# Fitting an antibody to the charged and oily surface of an XRE regulator

How does a binder cover a surface where positive charges sit beside oily side chains? Arginine and lysine welcome acidic partners, but burying any charge means stripping away its water, while aromatic and aliphatic groups favor close, dry packing. Our target, an XRE family transcriptional regulator from Alphaproteobacteria, poses both problems at once.

The target sequence: MDRFMTEIEMYAAAFGIQPTTVVQRAGAVSGKAWSNWLSGGSCSMRVADRIRKYMADNPPALKQDGEAA

The starting antibody Fv: VH: EVQLVQSGGGLVQPGRSLRLSCTASGFTFSDHDMSWVRQAPGKGLEWVGFIFDKDFDYTTEYAASVKGRFTISRDDSKSIAYLQMNSLKTEDTAVYYCTRVTFITAYWGQGTLVTVSS VL: DVVMTQSPLSLPVTPGEPASISCRSSQSDPEVVSPDNLDWYLQKPGQSPQLLIYLLSYRYSGVPDRFSGSGSGTDFTLKISRVEAEDVGVYYCMQDVDGTEWTFGPGTKVDIK

A model of the two together, with the target as the first chain:
């Protein structure tokens, strides 16, 4: 859980967006999911795998310099 | 090149059914969610519904205005998304677009006109 | 439910002049809908919507740098620094609610006066 949330935070920071944006847009979950996880809630493996797939498929490298992937 | 090519529109009477197709090419269709958006003549864009990829068992979500009447499905072996529209009403008259849902949703079909008129 | 509004609904422009379109979301809780989660689409006459701006301020590939997006909280702005004739069409803001449900603004029609 802590490692997964750190992965999201690092991706969000590199992309220049909020962690809740990543979770909401990539995870297809409630907008409050991120805050629930910060408060000790759990994430299903299904949702975690989906978010990791989306982060891997959309790296924030050179393409985030004002252009899309 | 990513392409979404739509078909299946037309003129139908209220209470009838119509199925729209959205044929995808240029990407791995089975790895992507799909969404449908409609636009009544002279009006704005309205989300219709969504279908997950196989990893979420093709689960669907619908706008309240169409839930119970419309069914979204897909055939990954043919790279086709479907919108089955039953119990059509005159307010369903619109151009219907399919789109590939990603983190950056940029690819839309050309649109298919559905006219529901007695 | 999230409601998006836009102002103005109709925007006559002179080529070469700047233009500004406002968008507002009814959802003020950033934990429910993140303000970064705001996209802009242009629908040119007779065409499908095309993505202009994603995630508040990122220009999609091929979009000219005269287009820029900004915002905070519930208030968002699309700016065109110098309008060209090819920019005619209807501009929609959109928020993604919980990753599946999309809510569009009513659109702003930009036209040459």
């Amino acid at each position: 859980m802590d490692r997964f949330m750190t992965e999201i935070e690092m991706y969000a920071a590199a992309f220049g967006i909020q962690p809740t944006t990543v979770v909401q847009r990539a995870g297809a979950v409630s907008g409050k999911a991120w805050s629930n996880w910060l408060s000790g809630g759990s994430c299903s493996m299904r949702v975690a795998d989906r978010i990791r797939k989306y982060m891997a498929d959309n790296p924030p490298a050179l393409k985030q310099d004002g252009e899309a992937a | 090149e990513v392409q979404l090519v739509q078909s299946g529109g037309g003129l139908v009477q209220p209470g009838r059914s119509l199925r729209l197709s959205c044929t995808a090419s240029g990407f791995t269709f089975s790895d992507h969610d799909m969404s449908w958006v409609r636009q009544a003549p002279g009006k704005g864009l309205e989300w219709v519904g969504f279908i997950f990829d196989k990893d979420f068992d093709y689960t669907t979500e619908y706008a309240a205005s169409v839930k119970g009447r419309f069914t979204i499905s897909r055939d990954d072996s043919k790279s086709i998304a479907y919108l089955q529209m039953n119990s059509l009403k005159t307010e369903d008259t619109a151009v219907y677009y399919c789109t590939r849902v990603t983190f950056i949703t940029a690819y839309w079909g050309q649109g298919t006109l559905v006219t529901v008129s007695s | 439910d999230v409601v998006m509004t836009q102002s103005p609904l109709s925007l006559p422009v002179t080529p070469g002049e700047p233009a500004s379109i406002s968008c507002r979301s009814s959802q003020s809780d950033p934990e429910v809908v993140s303000p970064d989660n705001l996209d802009w689409y242009l629908q040119k006459p007779g065409q499908s919507p095309q993505l202009l701006i994603y995630l508040l301020s990122y220009r999609y590939s091929g979009v000219p740098d005269r287009f820029s997006g900004s915002g905070s909280g519930t208030d968002f702005t699309l700016k065109i620094s110098r309008v060209e004739a090819e920019d005619v069409g209807v501009y929609y803001c959109m928020q993604d609610v919980d990753g599946t449900e999309w809510t569009f603004g009513p659109g702003t029609k930009v036209d040459i006066k």

HC and LC denote the antibody's heavy and light chains, each numbered sequentially rather than by an antibody scheme. Every structure and binding effect here is computed, and none is measured.

At the start, HC F103 and LC L55 lie against target F15, I17 and R25. LC D39 pairs with that arginine, while HC D33 and D57 pair with target R50 and R46. Each trial alters the current lead, initially this design.

## HC F50Y and LC Y60H

What comes of swapping rings in HC CDR-H2 and LC CDR-L2? The prediction is about level, and the current lead stays. HC residue 50 only grazes target R50 with or without the hydroxyl, and neither ring at LC 60 keeps a steady contact.

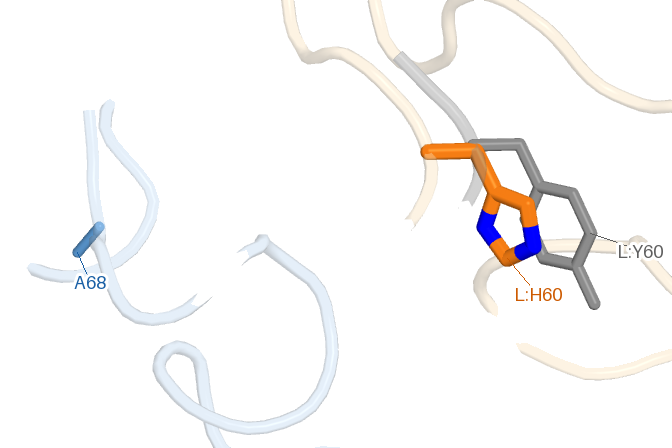
LC Y60H near target A68, with the old side chain gray, the new one orange and the target blue. These views use one predicted model apiece and draw its polar contacts as dashes; the description keeps to bonds found in a majority of the models.

## LC D39E and LC R59I

How does a longer acid in CDR-L1 fare alongside isoleucine in CDR-L2? This pair comes out behind in the prediction. Glutamate retains the salt bridge to target R25, and LC 59 has no lasting contact either way. LC V32 and D98 lose contacts nearby, so the extra length may unsettle the loops, though neither mutation is tested alone.

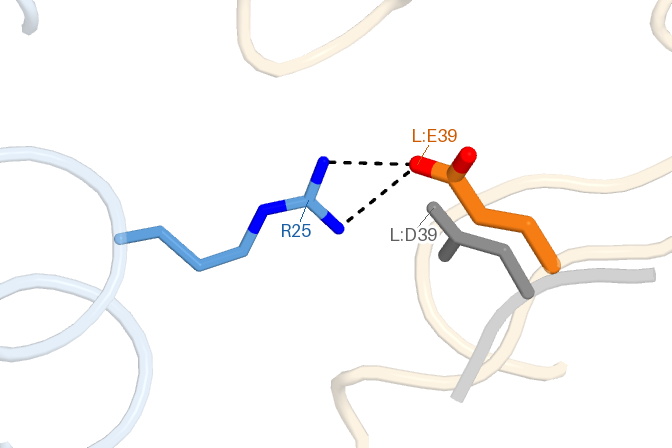
LC D39E beside target R25.

## HC T102S and LC Y58T

What happens with smaller side chains in CDR-H3 and CDR-L2? The predicted standing hardly moves. HC S102 gains a hydrogen bond to target N58, while LC T58 gives up the tyrosine's packing and backbone hydrogen bond at target F15. Gain and loss may cancel.

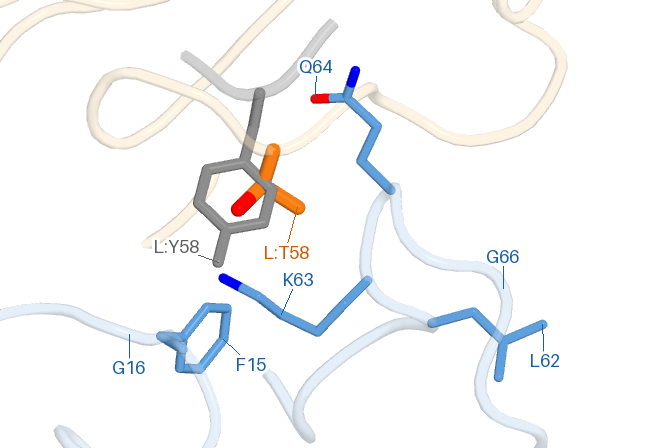
LC Y58T with target residues including F15, G16 and Q64.

## LC V32I

Does one more carbon in CDR-L1 matter? In the prediction, it makes little difference. Like valine, isoleucine rests against target K32 and hydrogen-bonds to target Q24 through its backbone, so the added carbon finds no new partner.

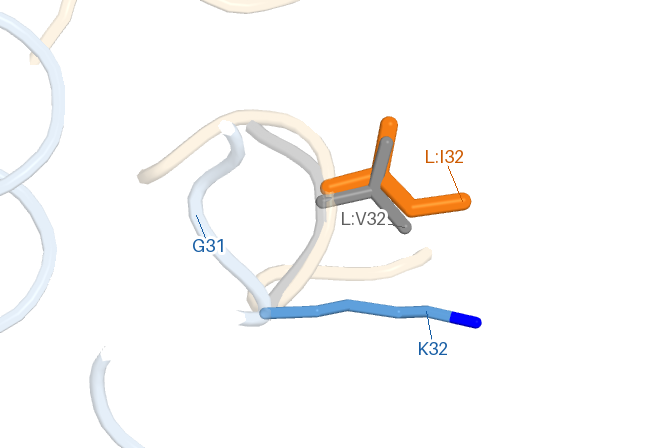
LC V32I next to target G31 and K32.

## LC L55Y and LC S61G

How do tyrosine and glycine suit CDR-L2? The variant falls behind in the prediction. LC Y55 keeps the leucine's contacts and also reaches target T21 and Y54, but HC F103 loses its packing on target I17 and R25. LC 61 stays out of steady contact. Plausibly, the larger ring crowds its HC neighbor.

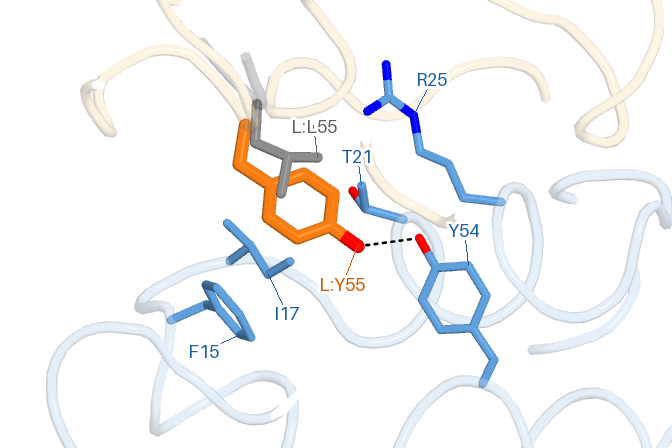
LC L55Y among target F15, I17, T21, R25 and Y54.

## LC D29Q and LC L55D

What if CDR-L1 loses an acid and CDR-L2 gains one? The design comes out far behind in the prediction, with no reliable bound structure. LC D29 only brushes target K32 in the current lead, whereas L55 covers target F15, I17 and R25. Putting charge against that largely oily patch is the likelier cause, even with arginine nearby.

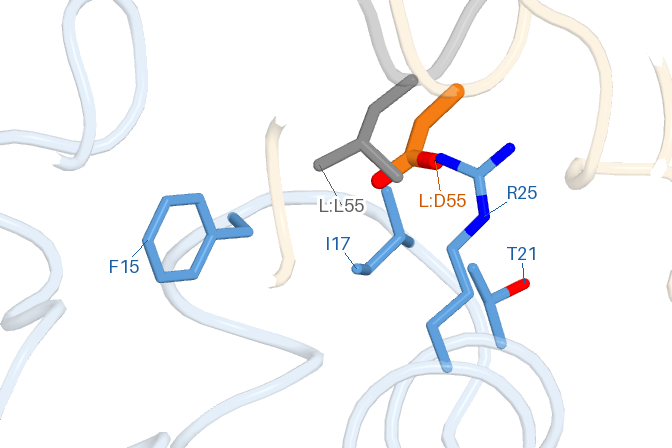
LC L55D with target F15, I17, T21 and R25.

## HC D33Q and LC D39E

Can glutamine and glutamate stand in for these CDR-H1 and CDR-L1 aspartates? The prediction puts them far behind and cannot place the antibody confidently. HC D33 normally pairs with target R50 and hydrogen-bonds to target Y54, and glutamine lacks its charge. LC D39E also appears in an earlier setback, so both may contribute.

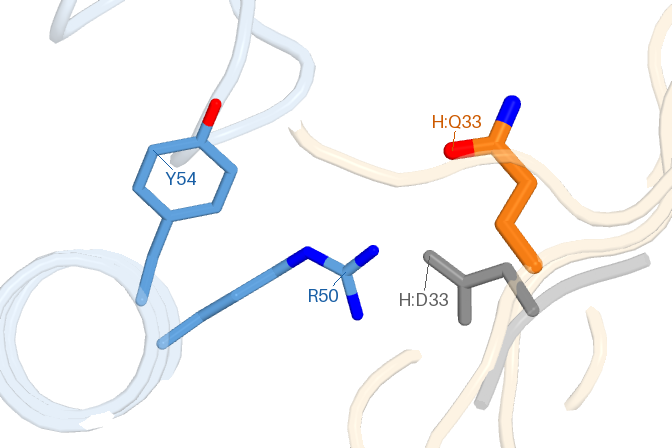
HC D33Q near target R50 and Y54.

## LC D98L

How does an oily residue do in CDR-L3? It draws level in the prediction. Aspartate's backbone hydrogen bond with target V29 gives way to leucine packing on target S30, and HC D55 gains a salt bridge to target K53. The charge at LC 98 seems dispensable.

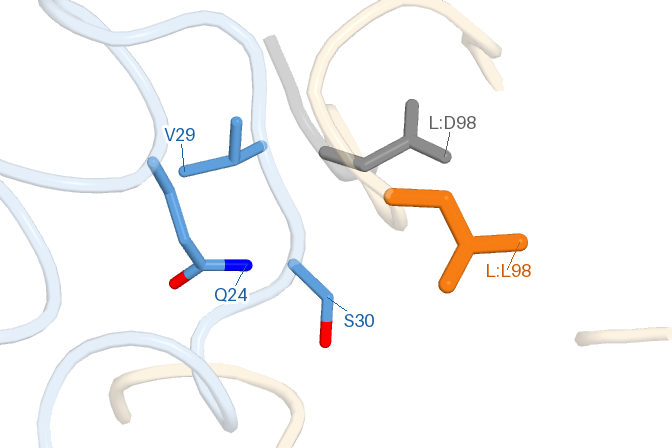
LC D98L beside target Q24, V29 and S30.

## LC S61L

What does leucine do at the edge of CDR-L2? The predicted result is essentially unchanged. It reaches target Q64 where serine has no steady partner, and HC R100 pairs with target E67. Both lie in the target's tail, where contacts may be worth little.

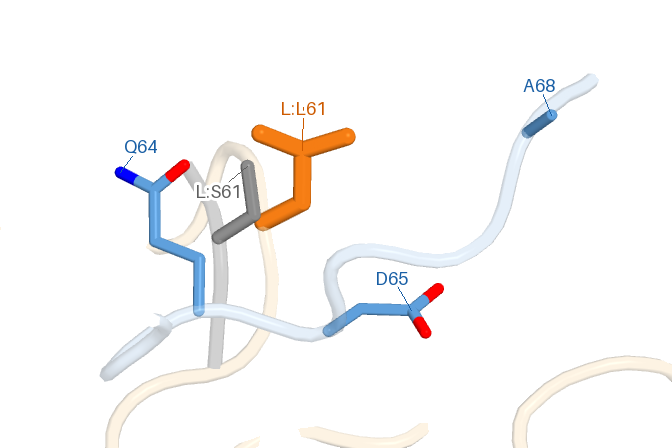
LC S61L with target Q64, D65 and A68.

## LC D36I and LC L55T

What follows from making CDR-L1 oilier and CDR-L2 more polar? The pair lands far behind in the prediction, without a dependable pose. Isoleucine cannot reproduce LC D36's hydrogen bonds to target T21 and the Q18 backbone. Threonine offers less surface than leucine to target F15 and I17. Either loss could be responsible.

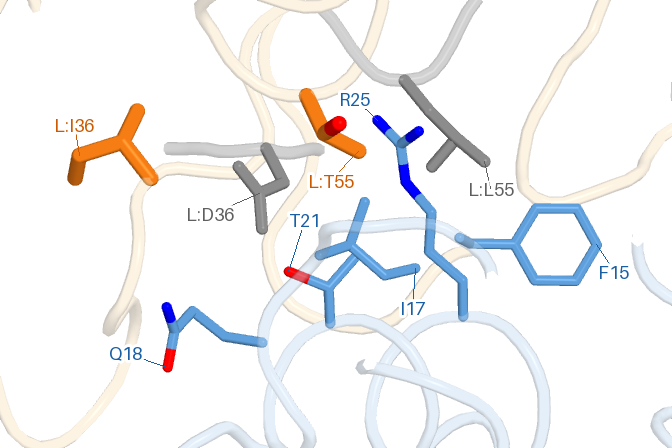
LC L55T and D36I around target F15, I17, Q18, T21 and R25.

## HC D33G and LC V33L

What about glycine in CDR-H1 with leucine in CDR-L1? Together they come out behind in the prediction. Glycine loses the links to target R50 and Y54, although HC D53 picks up the arginine. LC 33 merely skims target Q24 in both forms, making the missing aspartate the stronger suspect.

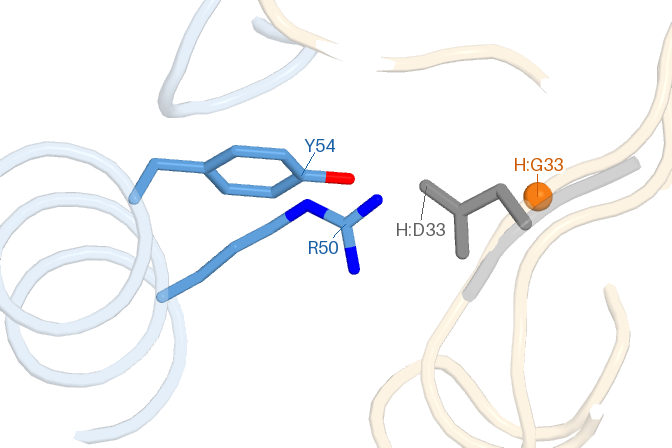
HC D33G with target R50 and Y54.

## HC F103H

Can histidine replace phenylalanine in CDR-H3? The prediction places it behind. The backbone hydrogen bond to target R25 survives, as does packing on target R25 and N58, but contact with target Y11, F15, I17 and A26 disappears. A smaller, more polar ring apparently fills this hydrophobic pocket poorly.

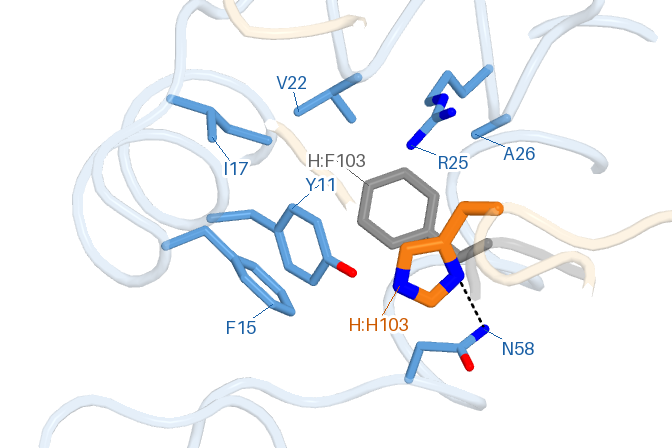
HC F103H among target Y11, F15, I17, V22, R25, A26 and N58.

## HC D55W and LC D98N

How does tryptophan in CDR-H2 combine with asparagine in CDR-L3? The result is roughly a tie in the prediction. HC 55 keeps its backbone hydrogen bond to target R46, with no new packing from the large ring. LC 98 now leans on target V29 instead of hydrogen-bonding to it.

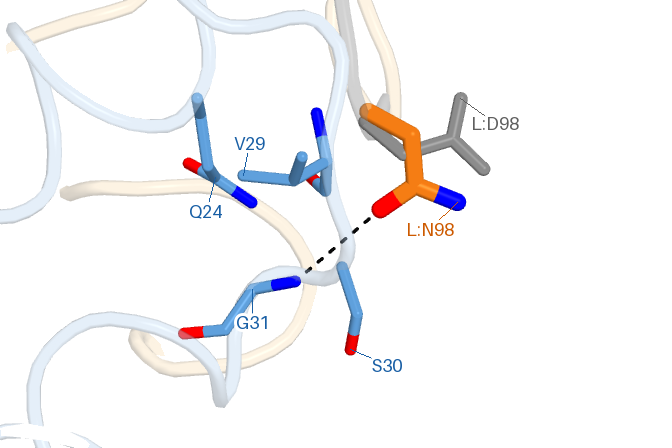
LC D98N near target Q24, V29, S30 and G31.

## LC D39N and LC G99S

What do an amide in CDR-L1 and serine in CDR-L3 bring? This variant trails far behind in the prediction, and no convincing complex emerges. Asparagine cannot form LC D39's salt bridge with target R25. LC G99 lies backbone to backbone with target Q24, where a side chain may not fit. The two effects cannot be separated.

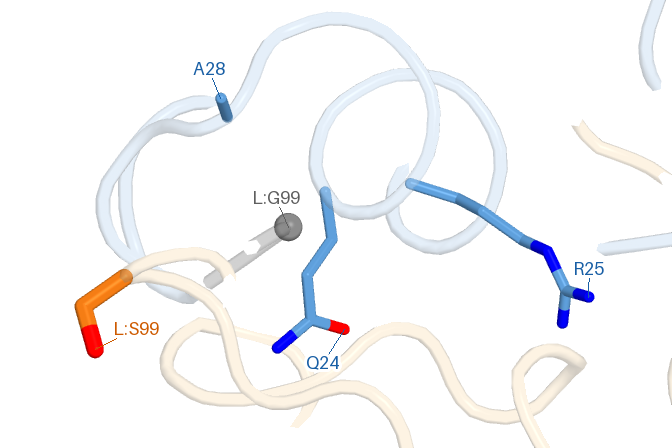
LC G99S, laid onto the earlier design's pose, with target Q24, R25 and A28.

## LC D98N

And what does this asparagine do alone? It comes out ahead in the prediction and becomes the current lead. The contacts do not explain why: the backbone bond to target V29 is replaced by glancing touches on target Q24, A28 and V29. Shedding charge may help, though leucine only ties here. The earlier tie with HC D55W suggests that tryptophan offsets the benefit.

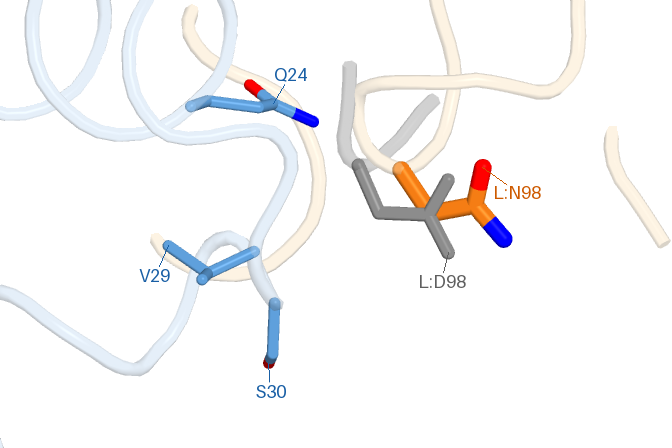
LC D98N alongside target Q24, V29 and S30.

## HC F52R and LC N98D

What happens when CDR-H2 takes an arginine and LC 98 returns to aspartate? The design slips behind in the prediction. HC F52 packs on target A28 and R50; arginine hydrogen-bonds to the A28 backbone but brings positive charge close to R50. LC D98 engages target S30, yet undoes a favorable mutation. Repulsion and reversal may both cost something.

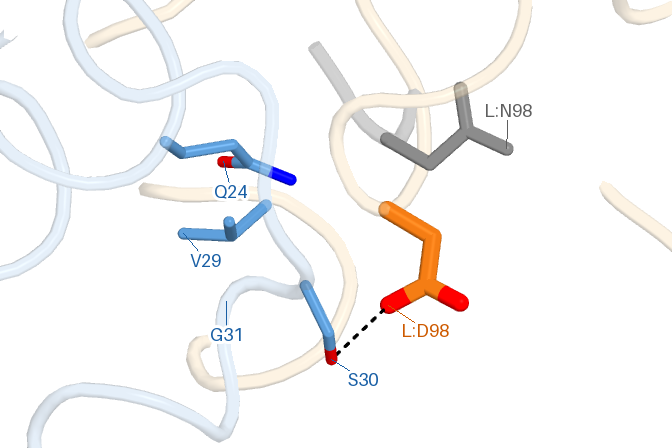
LC N98D with target Q24, V29, S30 and G31.

## LC Y58N and LC D96N

How do asparagines fare in CDR-L2 and CDR-L3? The pair moves ahead in the prediction, and the current lead takes on both. LC N58 preserves the tyrosine's hydrogen bond to the target F15 backbone, while LC 96 still only brushes target R25. Elsewhere, HC D33 bonds to target Y54, HC D55 trades target R46 for K53, and HC I104 meets target N58. A subtle repositioning may explain the gain, which belongs to the pair.

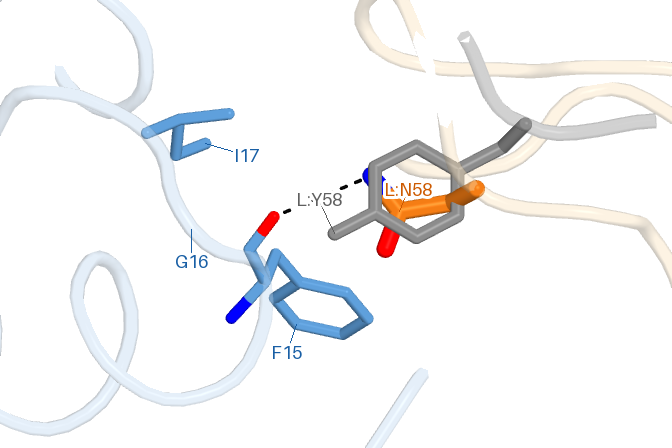
LC Y58N beside target F15, G16 and I17.

## LC E31D

Does shortening this CDR-L1 acid matter? The prediction is about even, so glutamate stays. Both residues pack on target K32. HC D55 regains its backbone bond to target R46, while HC F103 loses touch with target A26.

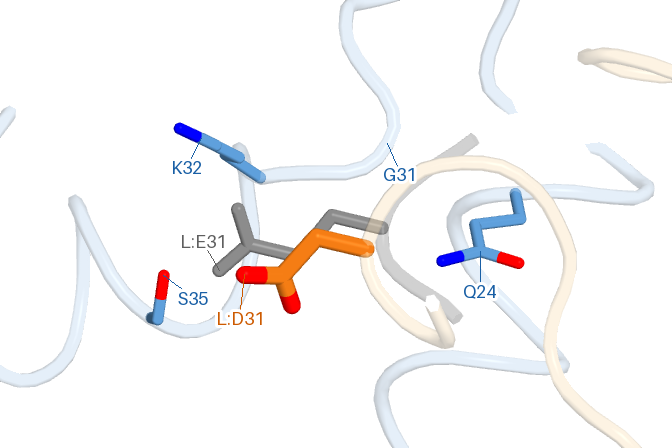
LC E31D near target Q24, G31, K32 and S35.

## What this target wants

The best design carries LC Y58N, D96N and D98N. It comes out far ahead of the start in the prediction, with a confidently modelled interface.

Its sequence: VH: EVQLVQSGGGLVQPGRSLRLSCTASGFTFSDHDMSWVRQAPGKGLEWVGFIFDKDFDYTTEYAASVKGRFTISRDDSKSIAYLQMNSLKTEDTAVYYCTRVTFITAYWGQGTLVTVSS VL: DVVMTQSPLSLPVTPGEPASISCRSSQSDPEVVSPDNLDWYLQKPGQSPQLLIYLLSNRYSGVPDRFSGSGSGTDFTLKISRVEAEDVGVYYCMQNVNGTEWTFGPGTKVDIK

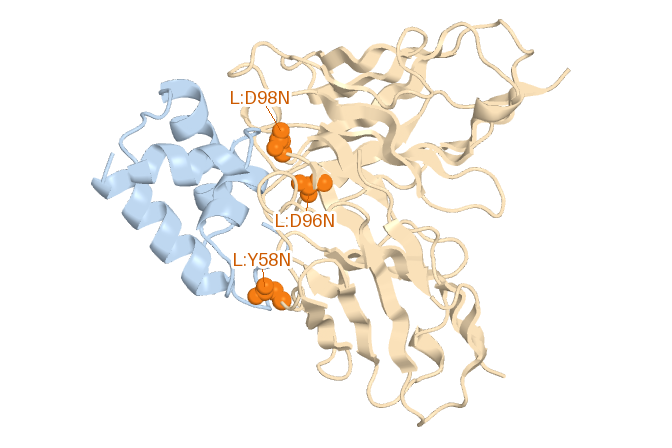
The whole final complex, with the target pale blue, the binder pale orange and side chains that differ from the start as orange spheres.

The predictions favor a hydrophobic center: phenylalanine at HC 103 and leucine at LC 55, covering target F15, I17 and the stem of R25. Around it they favor aspartates with defined partners, namely LC D39 for target R25, HC D33 for target R50 and Y54, and LC D36 for target T21 and the Q18 backbone. HC F52 and F56 flank target R50, and LC G99 approaches target Q24 closely. Much of this evidence comes from paired mutations, so individual roles remain inferred.

At the rim, the predictions favor neutral asparagine at LC 98, and at LC 58 and 96 together, while extra contacts with the target's tail bring no clear gain. They argue against polar or charged residues in the oily center, a bulkier ring at LC 55, altering the well-paired aspartates, and placing positive charge beside target R50.